The binder covers a mixed surface on an AraC effector-binding domain-containing protein from Mucilaginibacter. On one side lies a helix with exposed methionines and histidines. Beside it run strands bearing aromatic and charged side chains, bordered by loops and a shorter helical stretch. The binder is a 75-residue minibinder. Nothing here has been tested at the bench: all structures and all changes in binding are computed.

Target sequence: MLSTPVITNYPERPYVAIEKSVKQPDIGNELPPLHGKLYQWLAAKGLSSTEPPFFRYLAYNNGELLVRVGLSTTEKLESDGEVIADAFPAGNYAELIHAGNYNGLMHAHMALESWVKDNGYREQLSPSTNGCTWGGRTEFYLNDCTELPNPADWQTKVSFLLAEH

Starting binder sequence: MKYTASITKLSDDYMDFEIKDEDGNVVLDSSHVASTMSYAELIKDFPNLSPEERQAKAEELLKEFLAMYEEIKSR

Modelled complex:
Amino acid sequence: MLSTPVITNYPERPYVAIEKSVKQPDIGNELPPLHGKLYQWLAAKGLSSTEPPFFRYLAYNNGELLVRVGLSTTEKLESDGEVIADAFPAGNYAELIHAGNYNGLMHAHMALESWVKDNGYREQLSPSTNGCTWGGRTEFYLNDCTELPNPADWQTKVSFLLAEH
Amino acid sequence: MKYTASITKLSDDYMDFEIKDEDGNVVLDSSHVASTMSYAELIKDFPNLSPEERQAKAEELLKEFLAMYEEIKSR
Repeated sequence: MLSTPVITNYPERPYVAIEKSVKQPDIGNELPPLHGKLYQWLAAKGLSSTEPPFFRYLAYNNGELLVRVGLSTTEKLESDGEVIADAFPAGNYAELIHAGNYNGLMHAHMALESWVKDNGYREQLSPSTNGCTWGGRTEFYLNDCTELPNPADWQTKVSFLLAEH
Repeated sequence: MKYTASITKLSDDYMDFEIKDEDGNVVLDSSHVASTMSYAELIKDFPNLSPEERQAKAEELLKEFLAMYEEIKSR
């Protein structure tokens, strides 16, 4: 189930992340454990993150994705080893909420992309021969799926950074 | 109205595809929807399939992706 898409203007939003280039079949095994590393890294600094964890997709090339596995922070921190401190750019984002199992997220991405185009907006997206780069496409995982037994109750926010012109 | 889909690349571990409208314009391609964990789950078995099995699975998925897009456009 998909919510009606909305445009939301955000200020710059700080986060910490681990950035990884992964082949598409490996995402489910390689990326989710990195949230655990980030929670431990924050805890070691006396910090926590109460906002939804996310995957921020930056590039696709020949079946490979450049992804930031990330946690929002209240203040911008400093990078430290493999942990990158950065921020979501200020600007307009097209967003919707998907309710259900993860196998519906491709439908959510298709629907949001179509809505963006049909309503005269432009996503920050640069096509290339073998893929593209995005200004940032983010899946925010709003519920802890380990605590919700029914996949139909899972909620994911899908968020696309738009171009300003 | 009527859309067509085609596989533009099939590798041992992923597929690319495109959907065109009646005028031949590409209205969606796989790089624009690769940004999700769900696509990875659909293709995760590709490395373990024979070339013939992989081709057949990719064609099955292509039909599902086209049906998904047609539903979106029909509102």

Each design makes one edit to the running best, which at first is the starting binder.

Aspartate 16, in the binder's second strand, hydrogen-bonds to the target's Tyr60. How would you rate changing aspartate 16 to tyrosine? Very harmful to binding, by prediction. The new ring lies against Tyr60 and Asn130 and bonds to the target backbone at Asn62 and Asn130, but the original bond to Tyr60 is gone, as is the bond from the binder's Lys9 to Asn62. A small hydrogen-bond acceptor probably suits this spot better than a bulky ring. The edit is dropped.

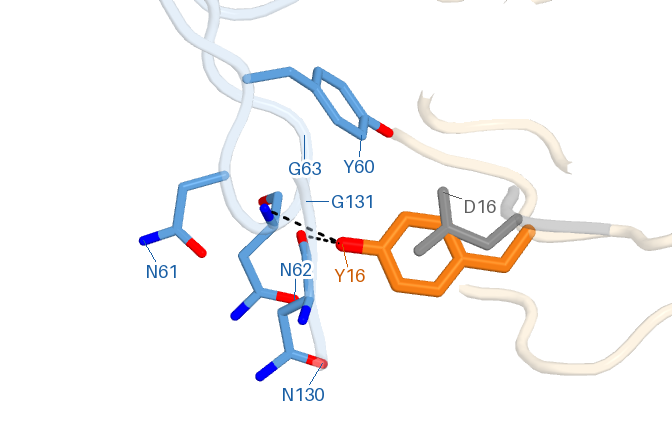
Aspartate 16 to tyrosine near the target's Tyr60, Asn62 and Asn130, with the old side chain gray, the new one orange and target residues blue. Here and below, any dashes link polar atoms that lie close in one sampled model; the text counts only contacts that most of the models share.

Glutamate 71, in the binder's second helix, only grazes the target's His107. Where does a design changing glutamate 71 to lysine stand relative to the running best? Level with it in predicted binding. Lysine finds no lasting partner on the target. The glutamate probably contributes too little for a charge reversal to matter, and the running best stays.

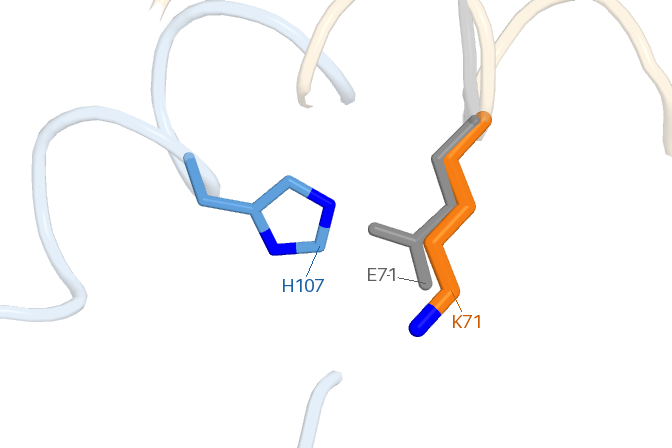
Glutamate 71 to lysine, with the target's His107.

Threonine 36, in the loop before the binder's first helix, rests against the target's Met106 and His109 and hydrogen-bonds to Glu139. Does changing threonine 36 to leucine give tighter binding? No, predicted binding is essentially unchanged. Leucine has no hydroxyl to offer Glu139 and leans on the target's Tyr57 instead. The threonine's contacts appear dispensable, but nothing is gained, so the edit is set aside.

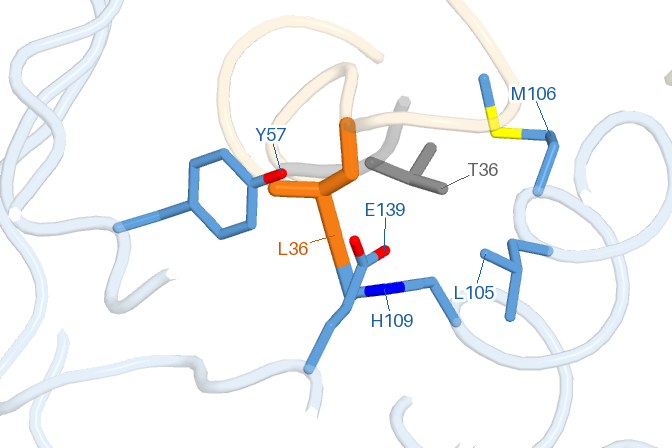
Threonine 36 to leucine, with the target's Tyr57, Met106, His109 and Glu139.

Histidine 32, in the same binder loop, touches and hydrogen-bonds to the target's Glu113, while its backbone bonds to Arg137. Which direction does binding move on changing histidine 32 to methionine? Nowhere; the prediction stays flat. Methionine loses the bond to Glu113 but still lies against it and keeps the backbone bond. Those retained contacts may be what counts here. Histidine stays.

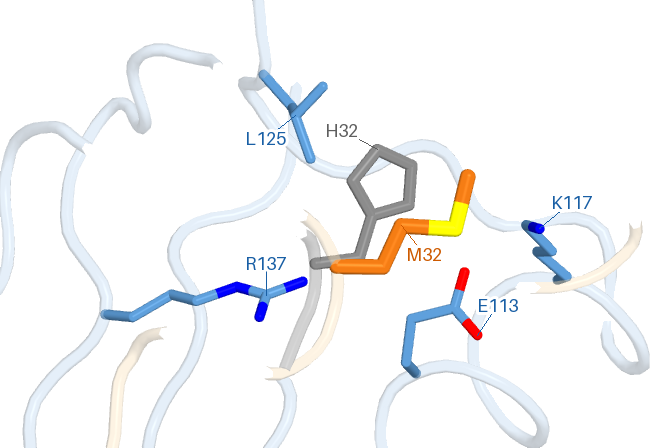
Histidine 32 to methionine, with the target's Glu113 and Arg137.

Methionine 15, in the binder's second strand, just brushes the target's Tyr60. Is the effect on affinity of changing methionine 15 to leucine positive, negative or null? Negative, as modelled. Leucine makes no persistent contact with the target, and so faint a lost touch hardly explains the result. The branched side chain may sit differently within the binder's own fold. The edit is discarded.

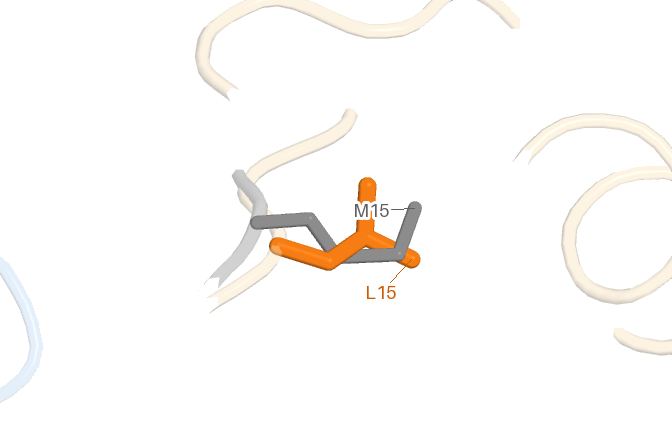
Methionine 15 to leucine, with no target residue near enough to be drawn.

The binder's threonine 36 still meets the target's Met106, His109 and Glu139. What consequence does changing threonine 36 to glutamate have? None to speak of in predicted binding. Glutamate gives up those contacts and only skims the target's Tyr57. An acid might seem a poor neighbour for Glu139, yet it fares like leucine, which suggests a tolerant position. Threonine is retained.

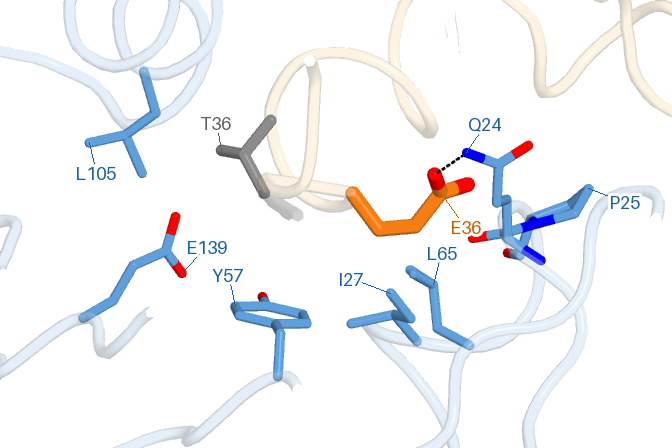
Threonine 36 to glutamate, with the target's Tyr57, Leu105 and Glu139.

Alanine 34, also in the binder's loop, sits against the target's Tyr60. How would you rate changing alanine 34 to isoleucine? Neutral for binding, most likely. Isoleucine keeps Tyr60 and reaches the target's Gln24, adding a backbone hydrogen bond there. Next door, however, the binder's Ser35 loses its hold on Arg137. Gains and losses may cancel, and the edit is not kept.

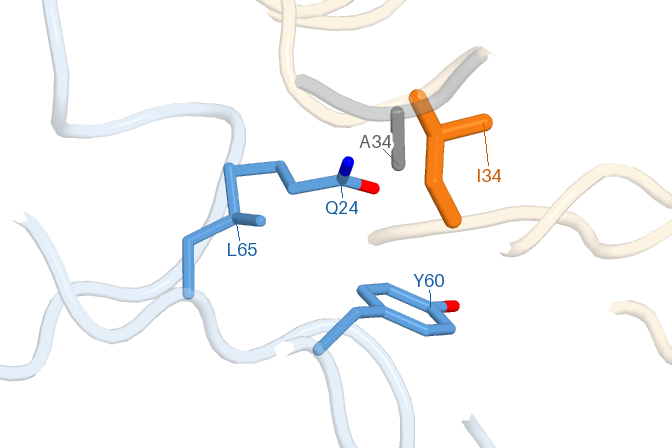
Alanine 34 to isoleucine, with the target's Gln24, Tyr60 and Leu65.

Tyrosine 14, in a loop just before the binder's second strand, covers the target's Asn62 and Gly63 and hydrogen-bonds to Asn62. Where does changing tyrosine 14 to isoleucine leave the design? Even with the running best in computed binding. Isoleucine covers the same residues without the bond, so covering this target loop seems to be enough. Tyrosine remains.

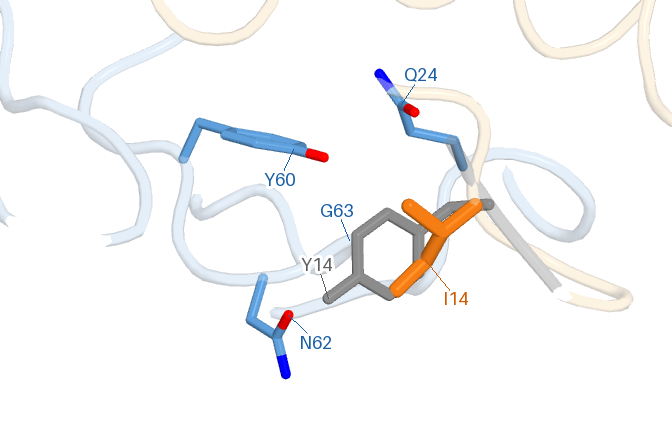
Tyrosine 14 to isoleucine, with the target's Asn62 and Gly63.

Lysine 73, late in the binder's second helix, hydrogen-bonds to the target's Ser114 and forms a salt bridge with Asp118. Does changing lysine 73 to phenylalanine tighten binding? No; binding is predicted to be weaker. The ring settles against the target's Met110 and Ser114 but can supply neither a positive charge nor a hydrogen-bond donor. Nonpolar contact apparently cannot replace those at this polar end of the target helix, so lysine stays.

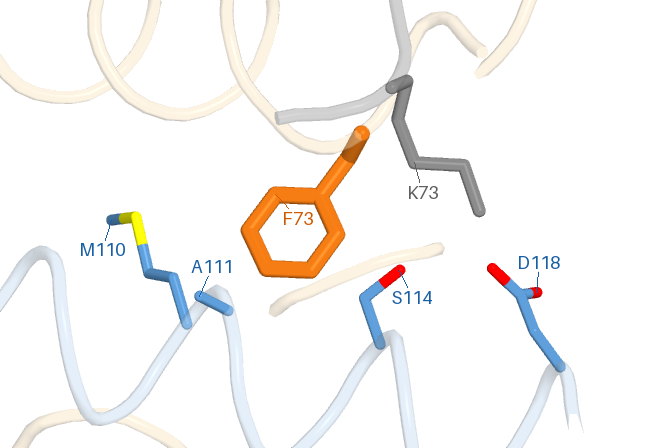
Lysine 73 to phenylalanine, with the target's Met110, Ser114 and Asp118.

Leucine 28, in the binder's third strand, leans on the target's Met110. Which way does binding move on changing leucine 28 to phenylalanine? Neither way, in the prediction. Phenylalanine meets the same methionine, while the binder's Ser35 loses its contacts with His109 and Arg137. Either hydrophobic side chain seems able to cover Met110, and the larger one is not adopted.

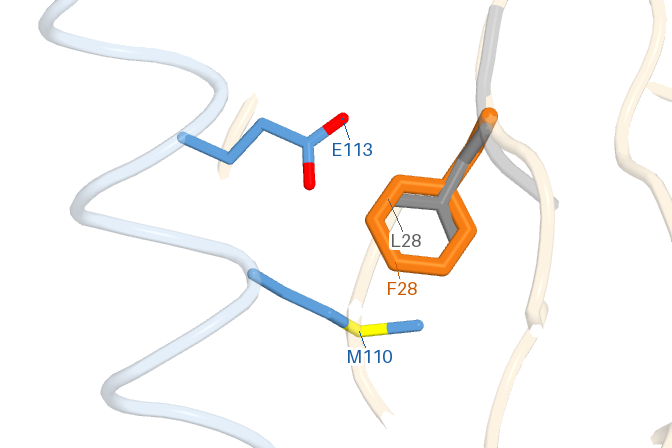
Leucine 28 to phenylalanine, with the target's Met110 and Glu113.

Methionine 37 opens the binder's first helix, touching the target's Tyr141 and bonding through its backbone to Tyr57. Is the effect of changing methionine 37 to tyrosine positive, negative or null? Null, for predicted affinity. The ring reaches the target's Ile27, Gly28, Phe55 and Tyr102, and the backbone bonds to both Tyr57 and Glu139. There seems to be room for a ring, but the wider contact earns nothing. Methionine is kept.

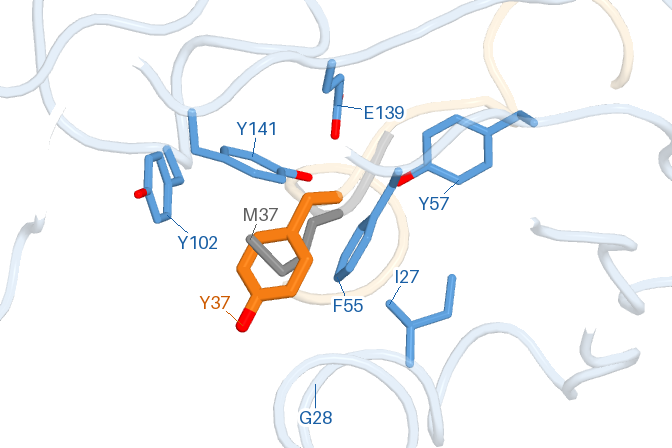
Methionine 37 to tyrosine, with the target's Ile27, Gly28, Phe55, Tyr57, Tyr102 and Glu139.

Phenylalanine 65, in the binder's second helix, lies against the target's Met106. What follows from changing phenylalanine 65 to histidine? Computed binding is about the same. Histidine touches both Met106 and Met110 of the target. Methionine associates readily with aromatic rings, and this smaller, more polar one probably does a comparable job. The running best is unchanged.

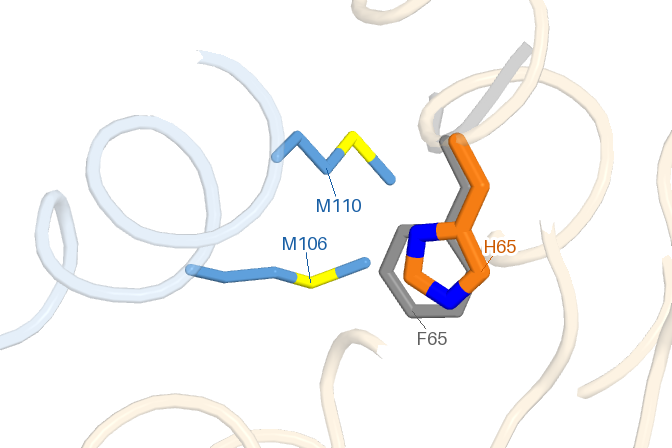
Phenylalanine 65 to histidine, with the target's Met106 and Met110.

The binder's methionine 37 still touches the target's Tyr141 and makes its backbone bond to Tyr57. How would you rate changing methionine 37 to glutamate? Neutral, according to the binding prediction. Glutamate makes only glancing contact with the target's Tyr57, Tyr102 and Glu139, while the binder's Ser35 picks up a backbone bond to Tyr57. With tyrosine and glutamate both tolerated, this side chain seems to decide little. The edit is left behind.

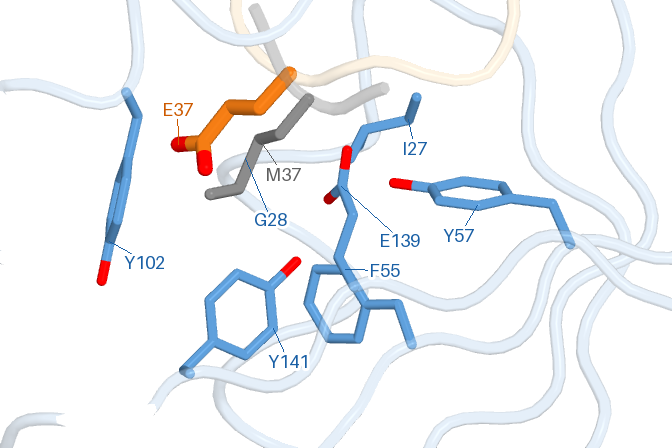
Methionine 37 to glutamate, with the target's Tyr57, Tyr102 and Glu139.

The binder's phenylalanine 65 still rests on the target's Met106. Where does a design changing phenylalanine 65 to tyrosine stand? Ahead of the running best in predicted binding. Tyrosine touches the same methionine, and its hydroxyl shows no bond to the target. Elsewhere, the binder's His32 moves from Glu113 to Pro127 and Cys132, and its Asp13 meets Pro25. The contacts do not clearly explain the gain; since histidine brought none, the longer ring may seat the binder a little differently. This design becomes the running best.

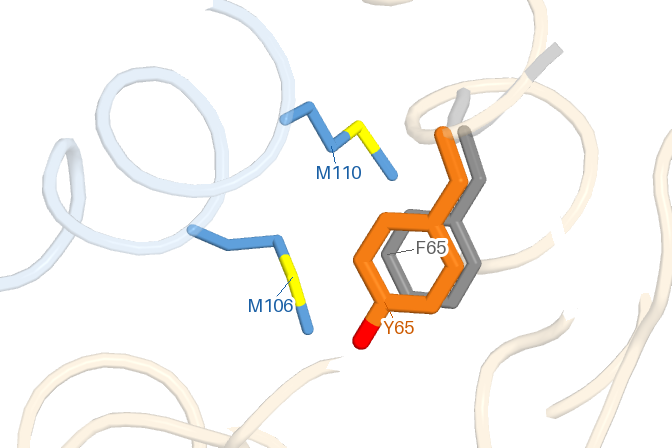
Phenylalanine 65 to tyrosine, with the target's Met106 and Met110.

Serine 38, early in the binder's first helix, nestles against the target's Asn103 and Leu105. Does changing serine 38 to leucine make the running best bind more tightly? No; modelled binding weakens. Leucine touches the target's Asn103 and Met106 and leaves Leu105. Serine can approach the start of the target helix closely and hydrogen-bond to its backbone, whereas leucine is probably too large and has no hydroxyl. The edit is dropped.

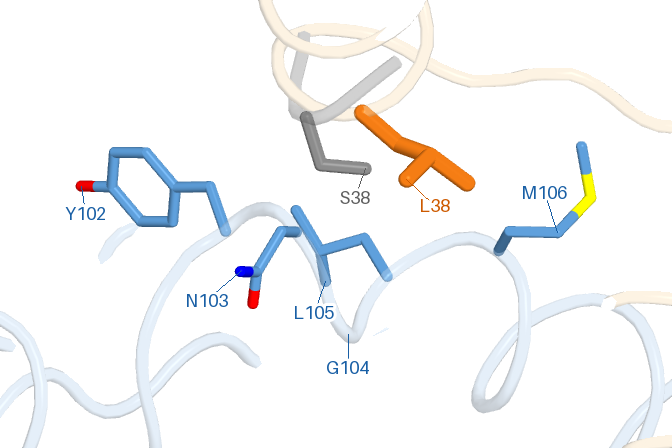
Serine 38 to leucine, with the target's Asn103, Leu105 and Met106.

Arginine 75, the binder's last residue, has no regular contact with the target. Which direction does binding take on changing arginine 75 to glutamate? It is expected to stay flat. Glutamate is equally unattached, so the charge at this tip probably matters little. Arginine stays.

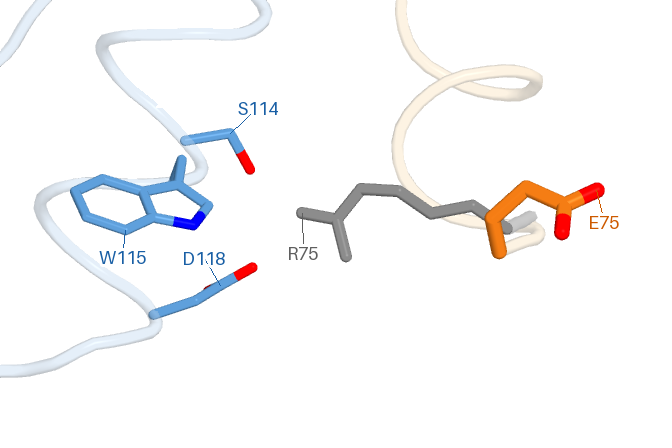
Arginine 75 to glutamate, with the target's Ser114, Trp115 and Asp118.

The binder's serine 38 remains beside the target's Asn103 and Leu105. Is the effect of changing serine 38 to isoleucine positive, negative or null? Negative for computed affinity. Isoleucine meets the target's Tyr102 and Leu105, and the binder's Met37 loses its contact with Tyr102. Two differently branched hydrophobic residues now fare alike, supporting the inference that this site favors something small and polar. Serine is retained.

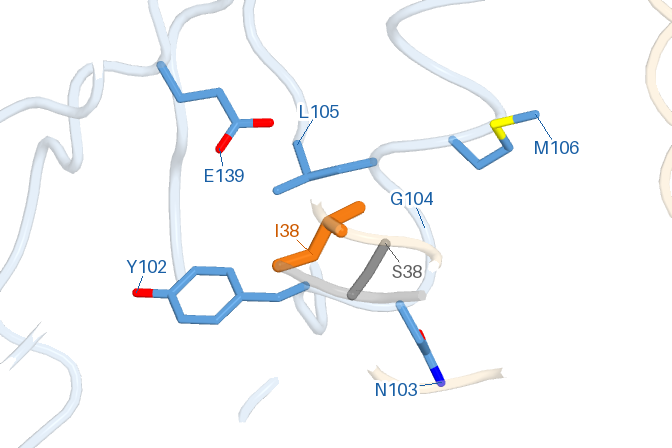
Serine 38 to isoleucine, with the target's Tyr102, Asn103 and Leu105.

Tyrosine 39, in the binder's first helix, lies against the target's Met106 in the running best. What consequence does changing tyrosine 39 to asparagine have? Binding is predicted to become stronger. Asparagine touches the target's Gln24 instead. In the binder's loop, Ser31, Val33 and Ala34 gain contact with Gly131, Met110 and Tyr60 respectively, although His32 lets go of Pro127 and Trp134. Removing the large ring may let that loop settle closer to the target. The edit is carried forward.

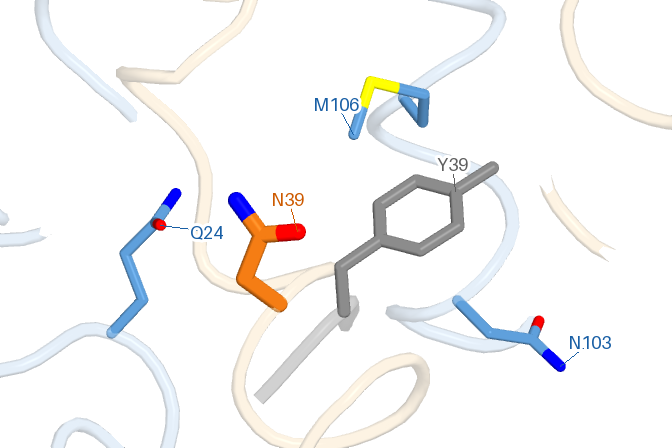
Tyrosine 39 to asparagine, with the target's Gln24, Asn103 and Met106.

The best design overall combines phenylalanine 65 to tyrosine with tyrosine 39 to asparagine. It is predicted to bind far better than the starting binder, and its interface is modelled with confidence.

Final binder sequence: MKYTASITKLSDDYMDFEIKDEDGNVVLDSSHVASTMSNAELIKDFPNLSPEERQAKAEELLKEYLAMYEEIKSR

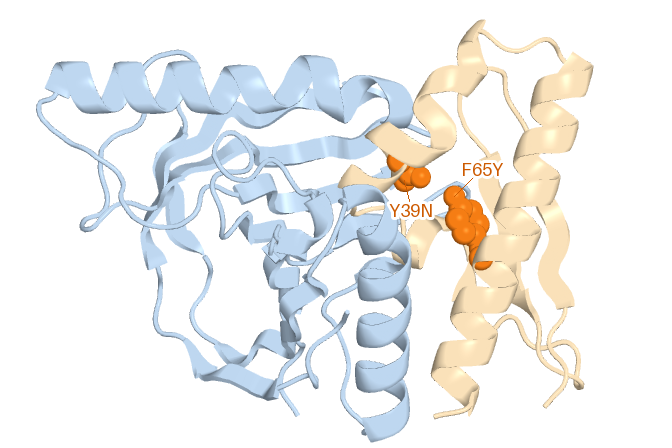
The whole final complex, with the target pale blue, the binder pale orange and the side chains that differ from the start as orange spheres.

For this target, the predictions favor covering Met106 and Met110 with nonpolar or aromatic side chains, supplied by the binder's Leu28, Val33, Tyr65, Met68 and Ile72. Tyrosine is the best of the rings tried at binder position 65, while position 39 does better with a compact asparagine, at least alongside Tyr65.

Around that patch, they favor specific polar partners from the binder: aspartate at 16 for the target's Tyr60, a small serine at 38 for the backbone from Tyr102 to Met106, and lysine at 73 for Ser114 and Asp118. The binder's loop from 31 to 36 spans the target's strands and helix, though its side chains at 32, 34 and 36 tolerate the edits tried, as do those at 14, 28, 37, 71 and 75.

The predictions count against a bulky ring at binder position 16, large hydrophobic residues at 38, trading the charge at 73 for a ring, and leucine in place of Met15. They also give no reason to add bulk merely to touch more of the target.